Designing a minibinder against PilT

A phenylalanine in a loop is the only aromatic residue at this site on the twitching mobility protein PilT from Hyphomicrobiales. The rest of the site mixes hydrophobic, polar and charged residues, mostly on helices.

Target sequence: MGRRFYCDANIFIMAIEGRAEGVGAAGDLIDAAMDERCTAVTSMLTLSETLVVPLRFGQEATVQSYSSLLGGGFAGIQVRTVDAEALEAAARLRARHPRLRLPDAVHLATAQLADVGWFVTNDTRLPAVAGLRIVTPFDDMLADAIARLSGSP

Starting binder, 94 residues: MSRKKRKKKKQTPSETKLLMLVKRSSRRVLKDNPELLDLYEEVDEILAKENSTEEEKNLVREYIRKAREIAKKHGKEGEKLIEELDKLEEIVER

Co-folded model of the target and the binder:
């Protein structure tokens, strides 16, 4: 049994780049996914979002880390395409939530279409969306869920 | 050292995981050692490219040696970094 968590771009940024304030469960979650103790689901949009800053600053090691992590080499990291179905679902979310920006809507829609119950994000201002439990990487229930992941994938 | 055409190394999943763990552990354990963190950032770029020079490998060895000494003083997080540095050293010396 593989537990599935949707992760937006910020979760990958926290897990790879690490900051002094800590990353909460983001590091443990992505580590578990790389070890196939769970599945981290995201959108191909995440690739573009994660690469902007390291490309701007010539941080080629960081660019390589994102490309490798999101490039299909890890079975526990599922990167979903942004197809017409996802874009239509995102448009429906934006019709209901006028302040919802397109990238956030694509992430939410992708999580809904993938039936991923956990939506992990650092953005506390996202609207409630049916079928999704939206949490930050600092949420205690998320930390508990990740701690219960066994070493048996 | 070639500044113009050094190709990005295609990392295996195992190498990607190791380099990610080293980066995260380095920043946690060495937060009070900014000069060593600056050395780590240079080392990180060296490891992302093909065909390291002997001078570049010496920088990686210097980082490993210094980071290990600090990590010995940092409990479980330091133990994690030491294990990761041991694996990194194997890669540098093969």
């Amino acid at each position: 049994m593989g537990r599935r968590f949707y992760c937006d771009a910020n979760i990958f940024i926290m897990a790879i780049e690490g900051r002094a304030e800590g990353v909460g469960a983001a590091g443990d979650l992505i580590d578990a996914a790389m070890d196939e103790r769970c599945t981290a689901v995201t959108s191909m949009l995440t690739l573009s979002e994660t690469l902007v800053v390291p490309l701007r600053f010539g941080q080629e090691a960081t660019v390589q880390s994102y490309s490798s992590l999101l490039g299909g080499g890890f079975a526990g990291i599922q990167v979903r395409t942004v197809d017409a179905e996802a874009l239509e679902a995102a448009a429906r979310l934006r019709a209901r939530h006028p302040r919802l920006r397109l990238p956030d809507a694509v992430h939410l829609a992708t999580a809904q279409l993938a039936d991923v119950g956990w939506f992990v994000t650092n953005d506390t201002r996202l609207p409630a969306v049916a079928g999704l439990r939206i949490v930050t990487p600092f949420d205690d229930m998320l930390a508990d869920a990740i701690a219960r992941l066994s070493g048996s994938p | 050292m070639s500044r113009k055409k050094r190709k990005k190394k295609k990392q295996t999943p195992s190498e990607t995981k190791l380099l990610m763990l080293v980066k995260r552990s380095s920043r946690r354990v060495l937060k009070d050692n900014p000069e060593l963190l600056d050395l780590y950032e240079e080392v990180d770029e060296i490891l992302a490219k093909e065909n390291s020079t002997e001078e570049e490998k010496n920088l990686v060895r210097e980082y490993i040696r210094k980071a290990r000494e600090i990590a010995k003083k940092h409990g479980k997080e330091g133990e994690k970094l030491i294990e990761e540095l041991d694996k990194l050293e194997e890669i540098v010396e093969r």

All structures and binding effects described here are predicted by computation, and none is measured. Each step changes the best binder so far, called the reference, and is compared with it.

Q: In the binder's first helix, Arg24 forms a salt bridge with target Asp31, hydrogen-bonds to the Ala15 backbone and rests against Gly27. In its second helix, Glu45 bonds to the backbone of target Glu60 and Ala61. What is the expected effect of p.Arg24Gln + p.Glu45Asn?

A: Binding is expected to diminish greatly, so the starting design remains the reference. The variant cannot be placed reliably on the target. Shorter, neutral side chains may loosen both helices at once.

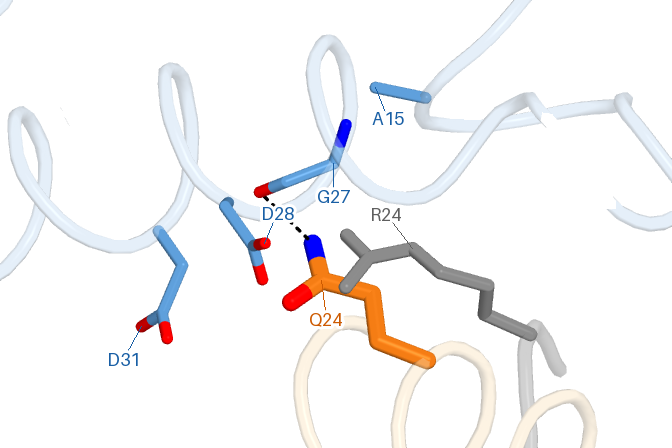
Close-up of p.Arg24Gln, with the old side chain in gray, the new one in orange and target Ala15, Gly27, Asp28 and Asp31 in blue. Only one of the repeated predictions is pictured each time, with dashes for its possible hydrogen bonds; a bond that most other predictions lack is treated as absent in the text.

Q: Binder loop residue Gln11 touches target Gln64. In the first helix, Pro13 lies against target Gly73 and Phe74, and Lys23 against target Ile16. What's the likely effect of p.Gln11Asn + p.Pro13His + p.Lys23His?

A: A large loss in binding is predicted, and the reference stays. Asn11 has no lasting contact, and the histidines only graze target Gly73 and Ile16. The binder shifts, its Met20 gaining contacts while its Thr16 leaves target Ser68 and Phe74. Any of the three changes could be responsible.

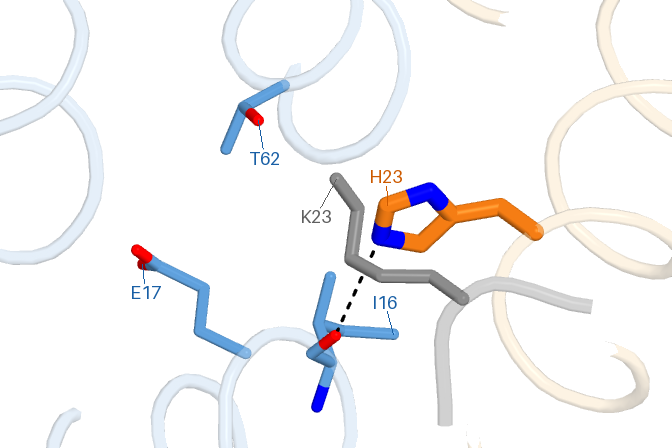
The change p.Lys23His, with target Ile16, Glu17 and Thr62.

Q: Binder Thr12 sits in a loop without steady target contact. Would p.Thr12Ser make binding worse or better?

A: Neither, by prediction, and the change is not kept. Serine also stays clear of the target, so the missing methyl group probably matters little.

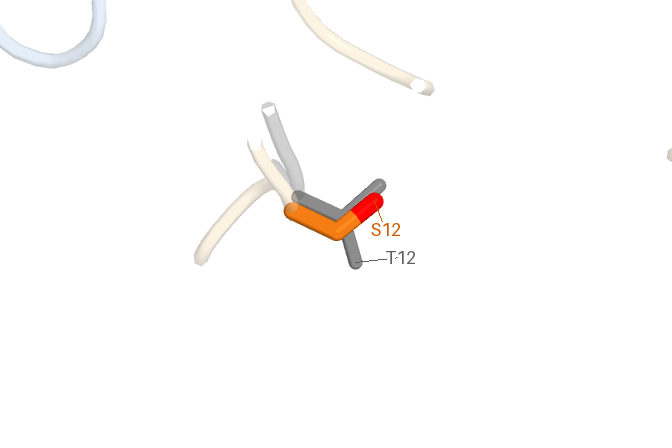
The change p.Thr12Ser, with no target residue near enough to draw.

Q: Binder Gln11 touches target Gln64, Glu45 holds the target backbone at Glu60 and Ala61, and second-helix Ala48 meets target Ala61. Could p.Gln11Glu + p.Glu45Pro + p.Ala48Tyr boost binding?

A: No, it is predicted to reduce binding, and the reference stands. Glu11 hydrogen-bonds to target Gln64 and Ser68, and Tyr48 to target Ser65, but Pro45 merely brushes target Ala61. Proline cannot replace glutamate's hydrogen bonds and can distort a helix, which may outweigh the gains.

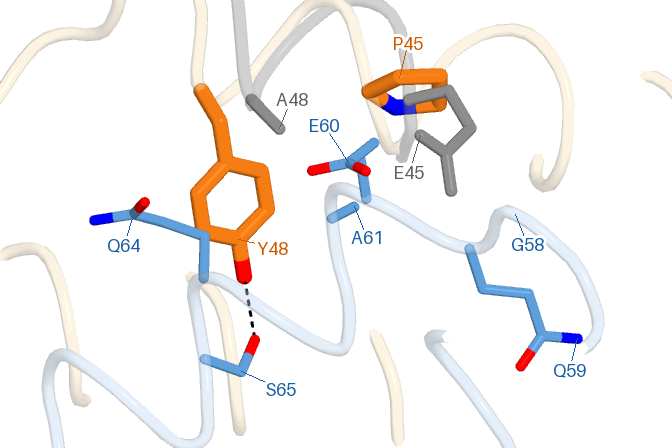
The changes p.Glu45Pro and p.Ala48Tyr, with target Gly58 to Ala61, Gln64 and Ser65.

Q: In the binder's loops, Lys8 touches target Glu60 and Lys49 has no steady partner. First-helix Arg27 bonds to the backbone of target Glu17, close to the target's positive Arg19. Suppose p.Lys8Pro + p.Arg27Tyr + p.Lys49Tyr is introduced. What happens to binding?

A: It is predicted to improve, and this becomes the reference. Pro8 and Tyr49 both lie against target Glu60, Tyr27 grazes target Arg19, and binder Thr16 gains a hydrogen bond to target Ser68. Relief of charge repulsion and the added aromatic contact may both help, though their shares cannot be separated.

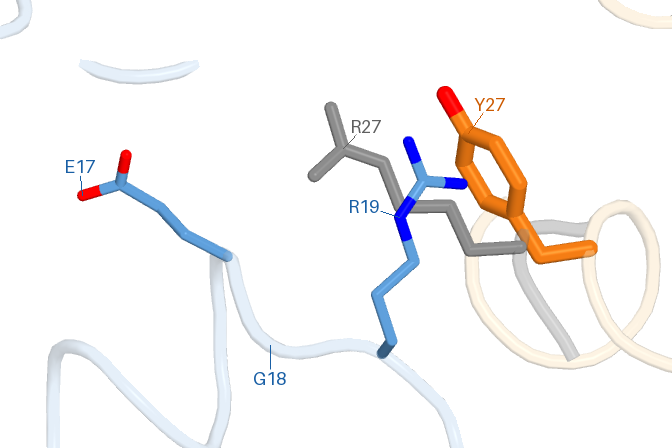
The change p.Arg27Tyr, with target Glu17, Gly18 and Arg19.

Q: Binder loop residue Asn33 has no steady target contact, and second-helix Asp44 touches target Ala61. Does p.Asn33Glu + p.Asp44Glu weaken the interaction?

A: No, the interaction is predicted to tighten, and both changes join the reference. Glu33 remains free and Glu44 still touches target Ala61, so the contacts do not explain the gain. One possibility is that glutamate suits a helix better than aspartate does.

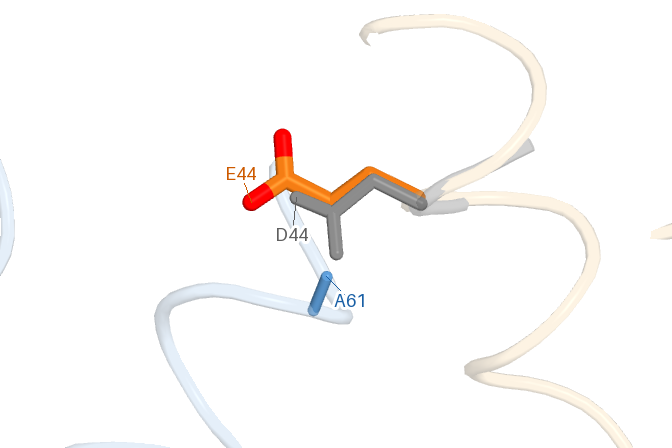
The change p.Asp44Glu, with target Ala61.

Q: Binder Tyr27 now rests against target Arg19, while loop residue Asn51 and third-helix Lys73 have no steady target contact. What effect is expected from p.Tyr27Arg + p.Asn51Gly + p.Lys73Asn?

A: Binding is expected to diminish, and the changes are dropped. Arg27 regains its bond to the backbone of target Glu17, but the ring's contact is gone. This fits a preference for tyrosine beside target Arg19, although the other two changes may contribute.

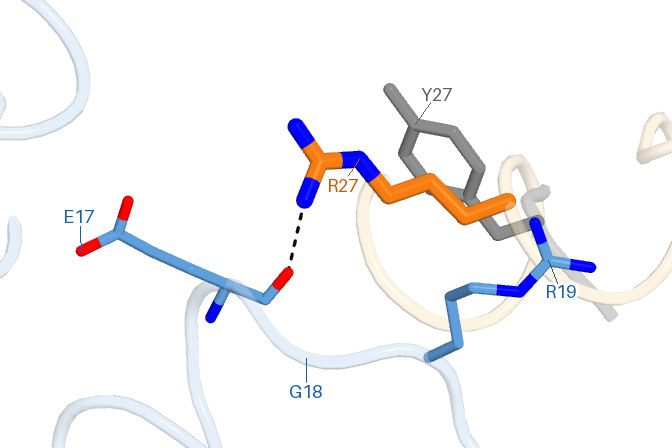
The change p.Tyr27Arg, with target Glu17, Gly18 and Arg19.

Q: Binder Arg24 engages target Ala15, Gly27 and Asp31, while Glu45 touches target Gln59 and bonds to the backbone of Glu60 and Ala61. What's the likely result of p.Arg24Asn + p.Glu45Pro?

A: The prediction is a large loss in binding, leaving the reference as it is. Asn24 hydrogen-bonds to target Asp31 and the Gly27 backbone, while Pro45 keeps no steady contact. Neutral hydrogen bonds may be a poor substitute for the salt bridge, and proline probably adds its own cost.

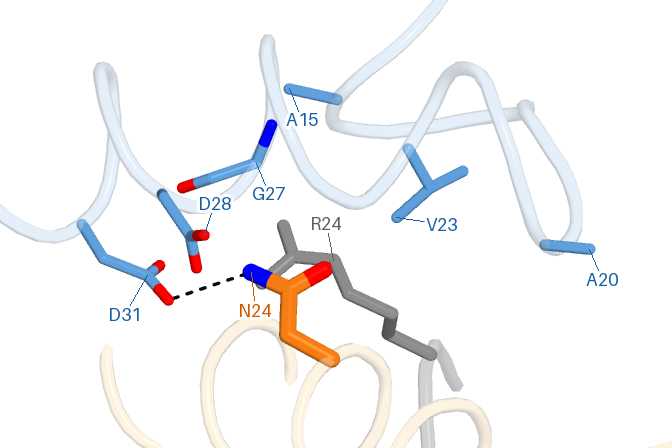
The change p.Arg24Asn, with target residues including Ala15, Gly27 and Asp31.

Q: Binder Pro8 touches target Glu60, and Arg24 pairs with target Asp31. Would p.Pro8Met + p.Arg24Glu make binding worse or better?

A: Far worse, by prediction, so neither change is kept. Met8 reaches target Glu60 and Gln64, but Glu24 puts a negative charge beside target Asp31. Turning attraction into repulsion is the most plausible cause, though binder Ala48 also loses contacts.

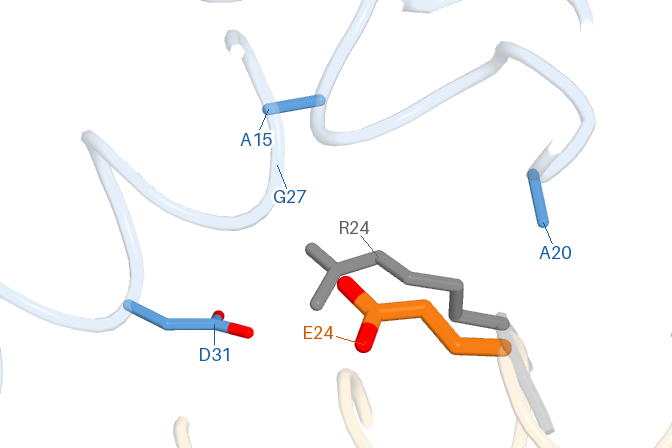
The change p.Arg24Glu, with target Ala15, Ala20, Gly27 and Asp31.

Q: Binder Pro8 touches target Glu60, and Gln11 hydrogen-bonds to target Gln64. Binder Ala48 nestles against target Glu60 and Ala61, with a backbone hydrogen bond to Gln64. Could p.Pro8Leu + p.Gln11Tyr + p.Ala48Gln boost binding?

A: No, it is expected to reduce binding sharply, and the reference holds. Leu8 touches target Glu60 and Gln64, but Tyr11 finds no partner and Gln48 retains only target Ala61. Binder Glu45 also loses its bond to target Glu60. The larger side chains may disturb a closely fitted polar patch.

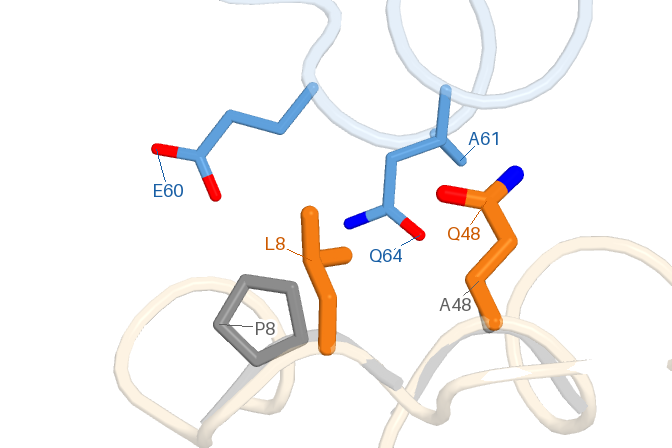
The changes p.Ala48Gln and p.Pro8Leu, with target Glu60, Ala61 and Gln64 and the old binder overlaid on the new pose.

Q: Binder Arg24 links target Ala15 and Asp31, and Ala48 meets target Glu60, Ala61 and Gln64. Suppose p.Arg24Phe + p.Ala48Leu is introduced. What happens to binding?

A: It is predicted to weaken greatly, and the pair is set aside. Phe24 covers target Ala15, Gly27 and Asp31 without polar bonds, Leu48 touches only target Ala61, and the binder shifts. Bulk seems not to replace arginine's chemistry, and leucine may crowd the second helix's contact.

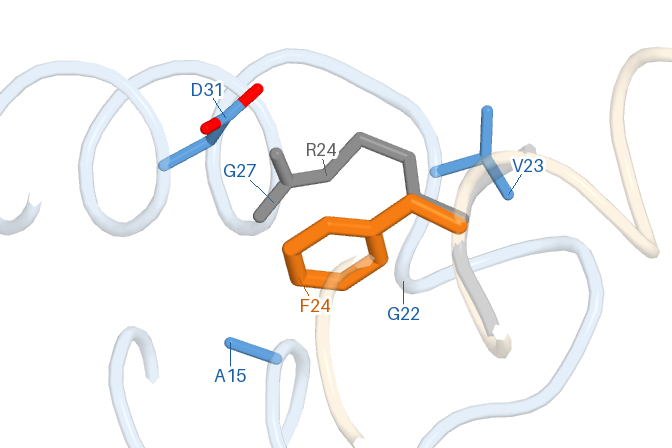
The change p.Arg24Phe, with target residues including Ala15, Gly27 and Asp31 and the old binder overlaid on the new pose.

Q: Binder Pro13 sits against target Gly73 and Phe74, and Tyr49 against target Glu60. Does p.Pro13Ala + p.Tyr49Asn weaken the interaction?

A: Yes, the predicted interaction is much weaker, and the reference is unchanged. Ala13 retains only target Phe74, and Asn49 has no lasting contact. Both changes replace a ring with a smaller group, so lost contact surface is a likely reason.

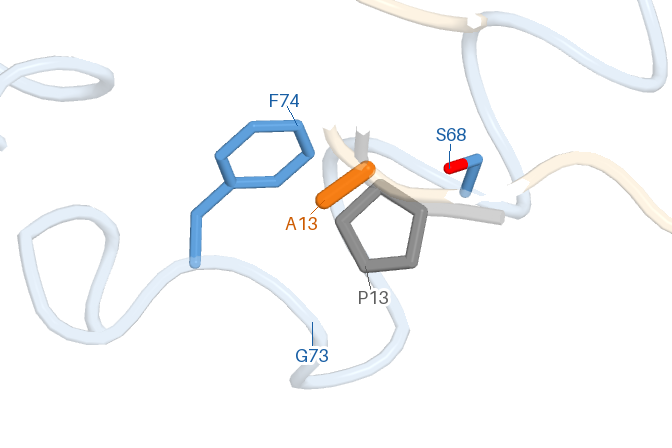
The change p.Pro13Ala, with target Ser68, Gly73 and Phe74.

Q: Glu93, in the binder's fourth helix, makes no steady target contact. What is the expected effect of p.Glu93Asp?

A: Essentially no effect is expected, and the reference keeps glutamate. Asp93 carries the same charge and also lies away from the target, which presumably leaves the interface undisturbed.

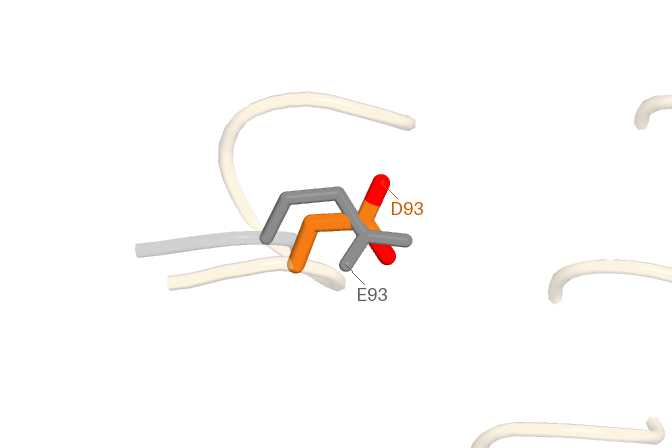
The change p.Glu93Asp, with no target residue near enough to draw.

Q: Arg3, in the binder's opening loop, makes no steady target contact. What's the likely effect of p.Arg3Tyr?

A: A gain in binding is predicted, and this becomes the reference. Tyr3 has no lasting contact either, so the contacts offer no explanation, even though the gain belongs to this single change. Removing a charge from a very positive loop might act indirectly.

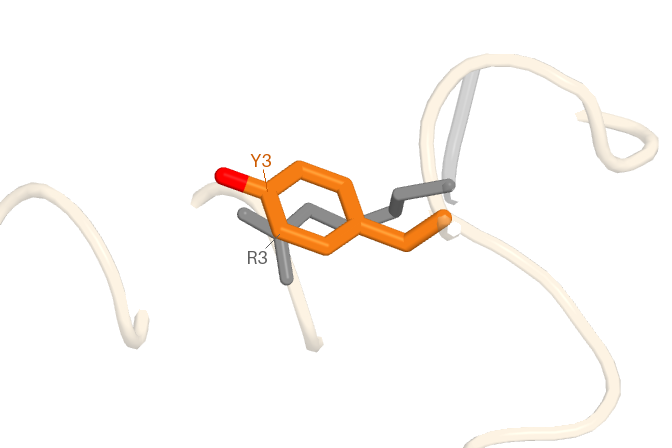
The change p.Arg3Tyr, with no target residue near enough to draw.

Q: In the binder's loops, Lys4 bonds to the backbone of target Gly58 and Lys31 grazes target Glu21. Binder Glu45 engages target Gln59, Glu60 and Ala61. Would p.Lys4Ala + p.Lys31Arg + p.Glu45Gln make binding worse or better?

A: Much worse, as computed, and the reference stays. Ala4 and Arg31 have no steady contacts. Gln45 bonds to the backbone of target Gly58 and Glu60 but loses Ala61. An amide may hold this backbone less well than a carboxylate, and losing the Lys4 bond may also matter.

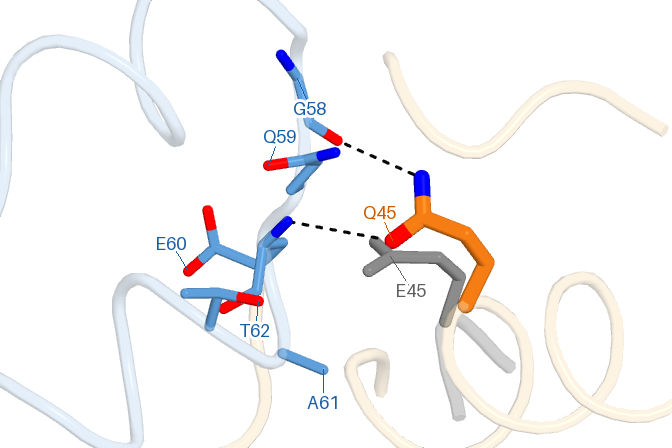
The change p.Glu45Gln, with target Gly58 to Thr62.

The best design overall carries p.Arg3Tyr + p.Lys8Pro + p.Arg27Tyr + p.Asn33Glu + p.Asp44Glu + p.Lys49Tyr and is predicted to bind far better than the start.

Final sequence: MSYKKRKPKKQTPSETKLLMLVKRSSYRVLKDEPELLDLYEEVEEILAYENSTEEEKNLVREYIRKAREIAKKHGKEGEKLIEELDKLEEIVER

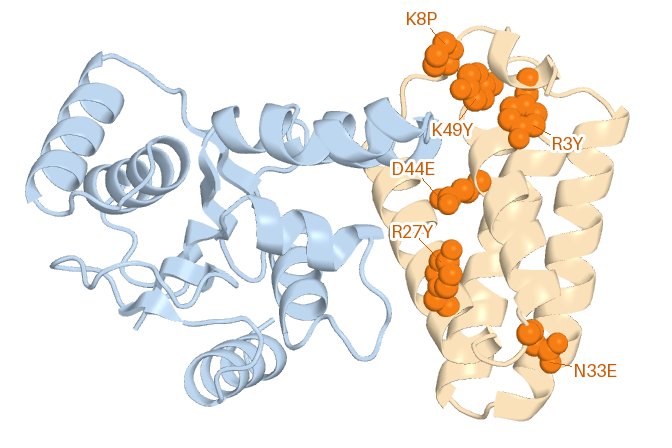
The final complex, with the target in pale blue, the binder in pale orange and side chains that differ from the start as orange spheres.

Along the binder's first helix, the predictions favor Arg24, long and positive enough to reach both target Asp31 and the Ala15 backbone, with Pro13 against target Gly73 and Phe74 and a neutral Tyr27 beside target Arg19. Binder Thr16, Lys17 and Met20 supply a hydrogen bond, a salt bridge and hydrophobic contact, though no step tests them.

Around target Gly58 to Gln64, the predictions favor the binder's Glu45 carboxylate for backbone hydrogen bonds, a small Ala48, an aromatic Tyr49 and a hydrogen-bonding Gln11, with Lys4, Pro8 and Glu44 alongside. Binder Tyr3 is favored without a clear structural reason. The predictions disfavor designs with neutral or acidic residues at binder position 24, proline or amides at 45, bulk at 48, or no proline at 13. Those substitutions all come with other changes, so each preference is an inference from a recurring pattern.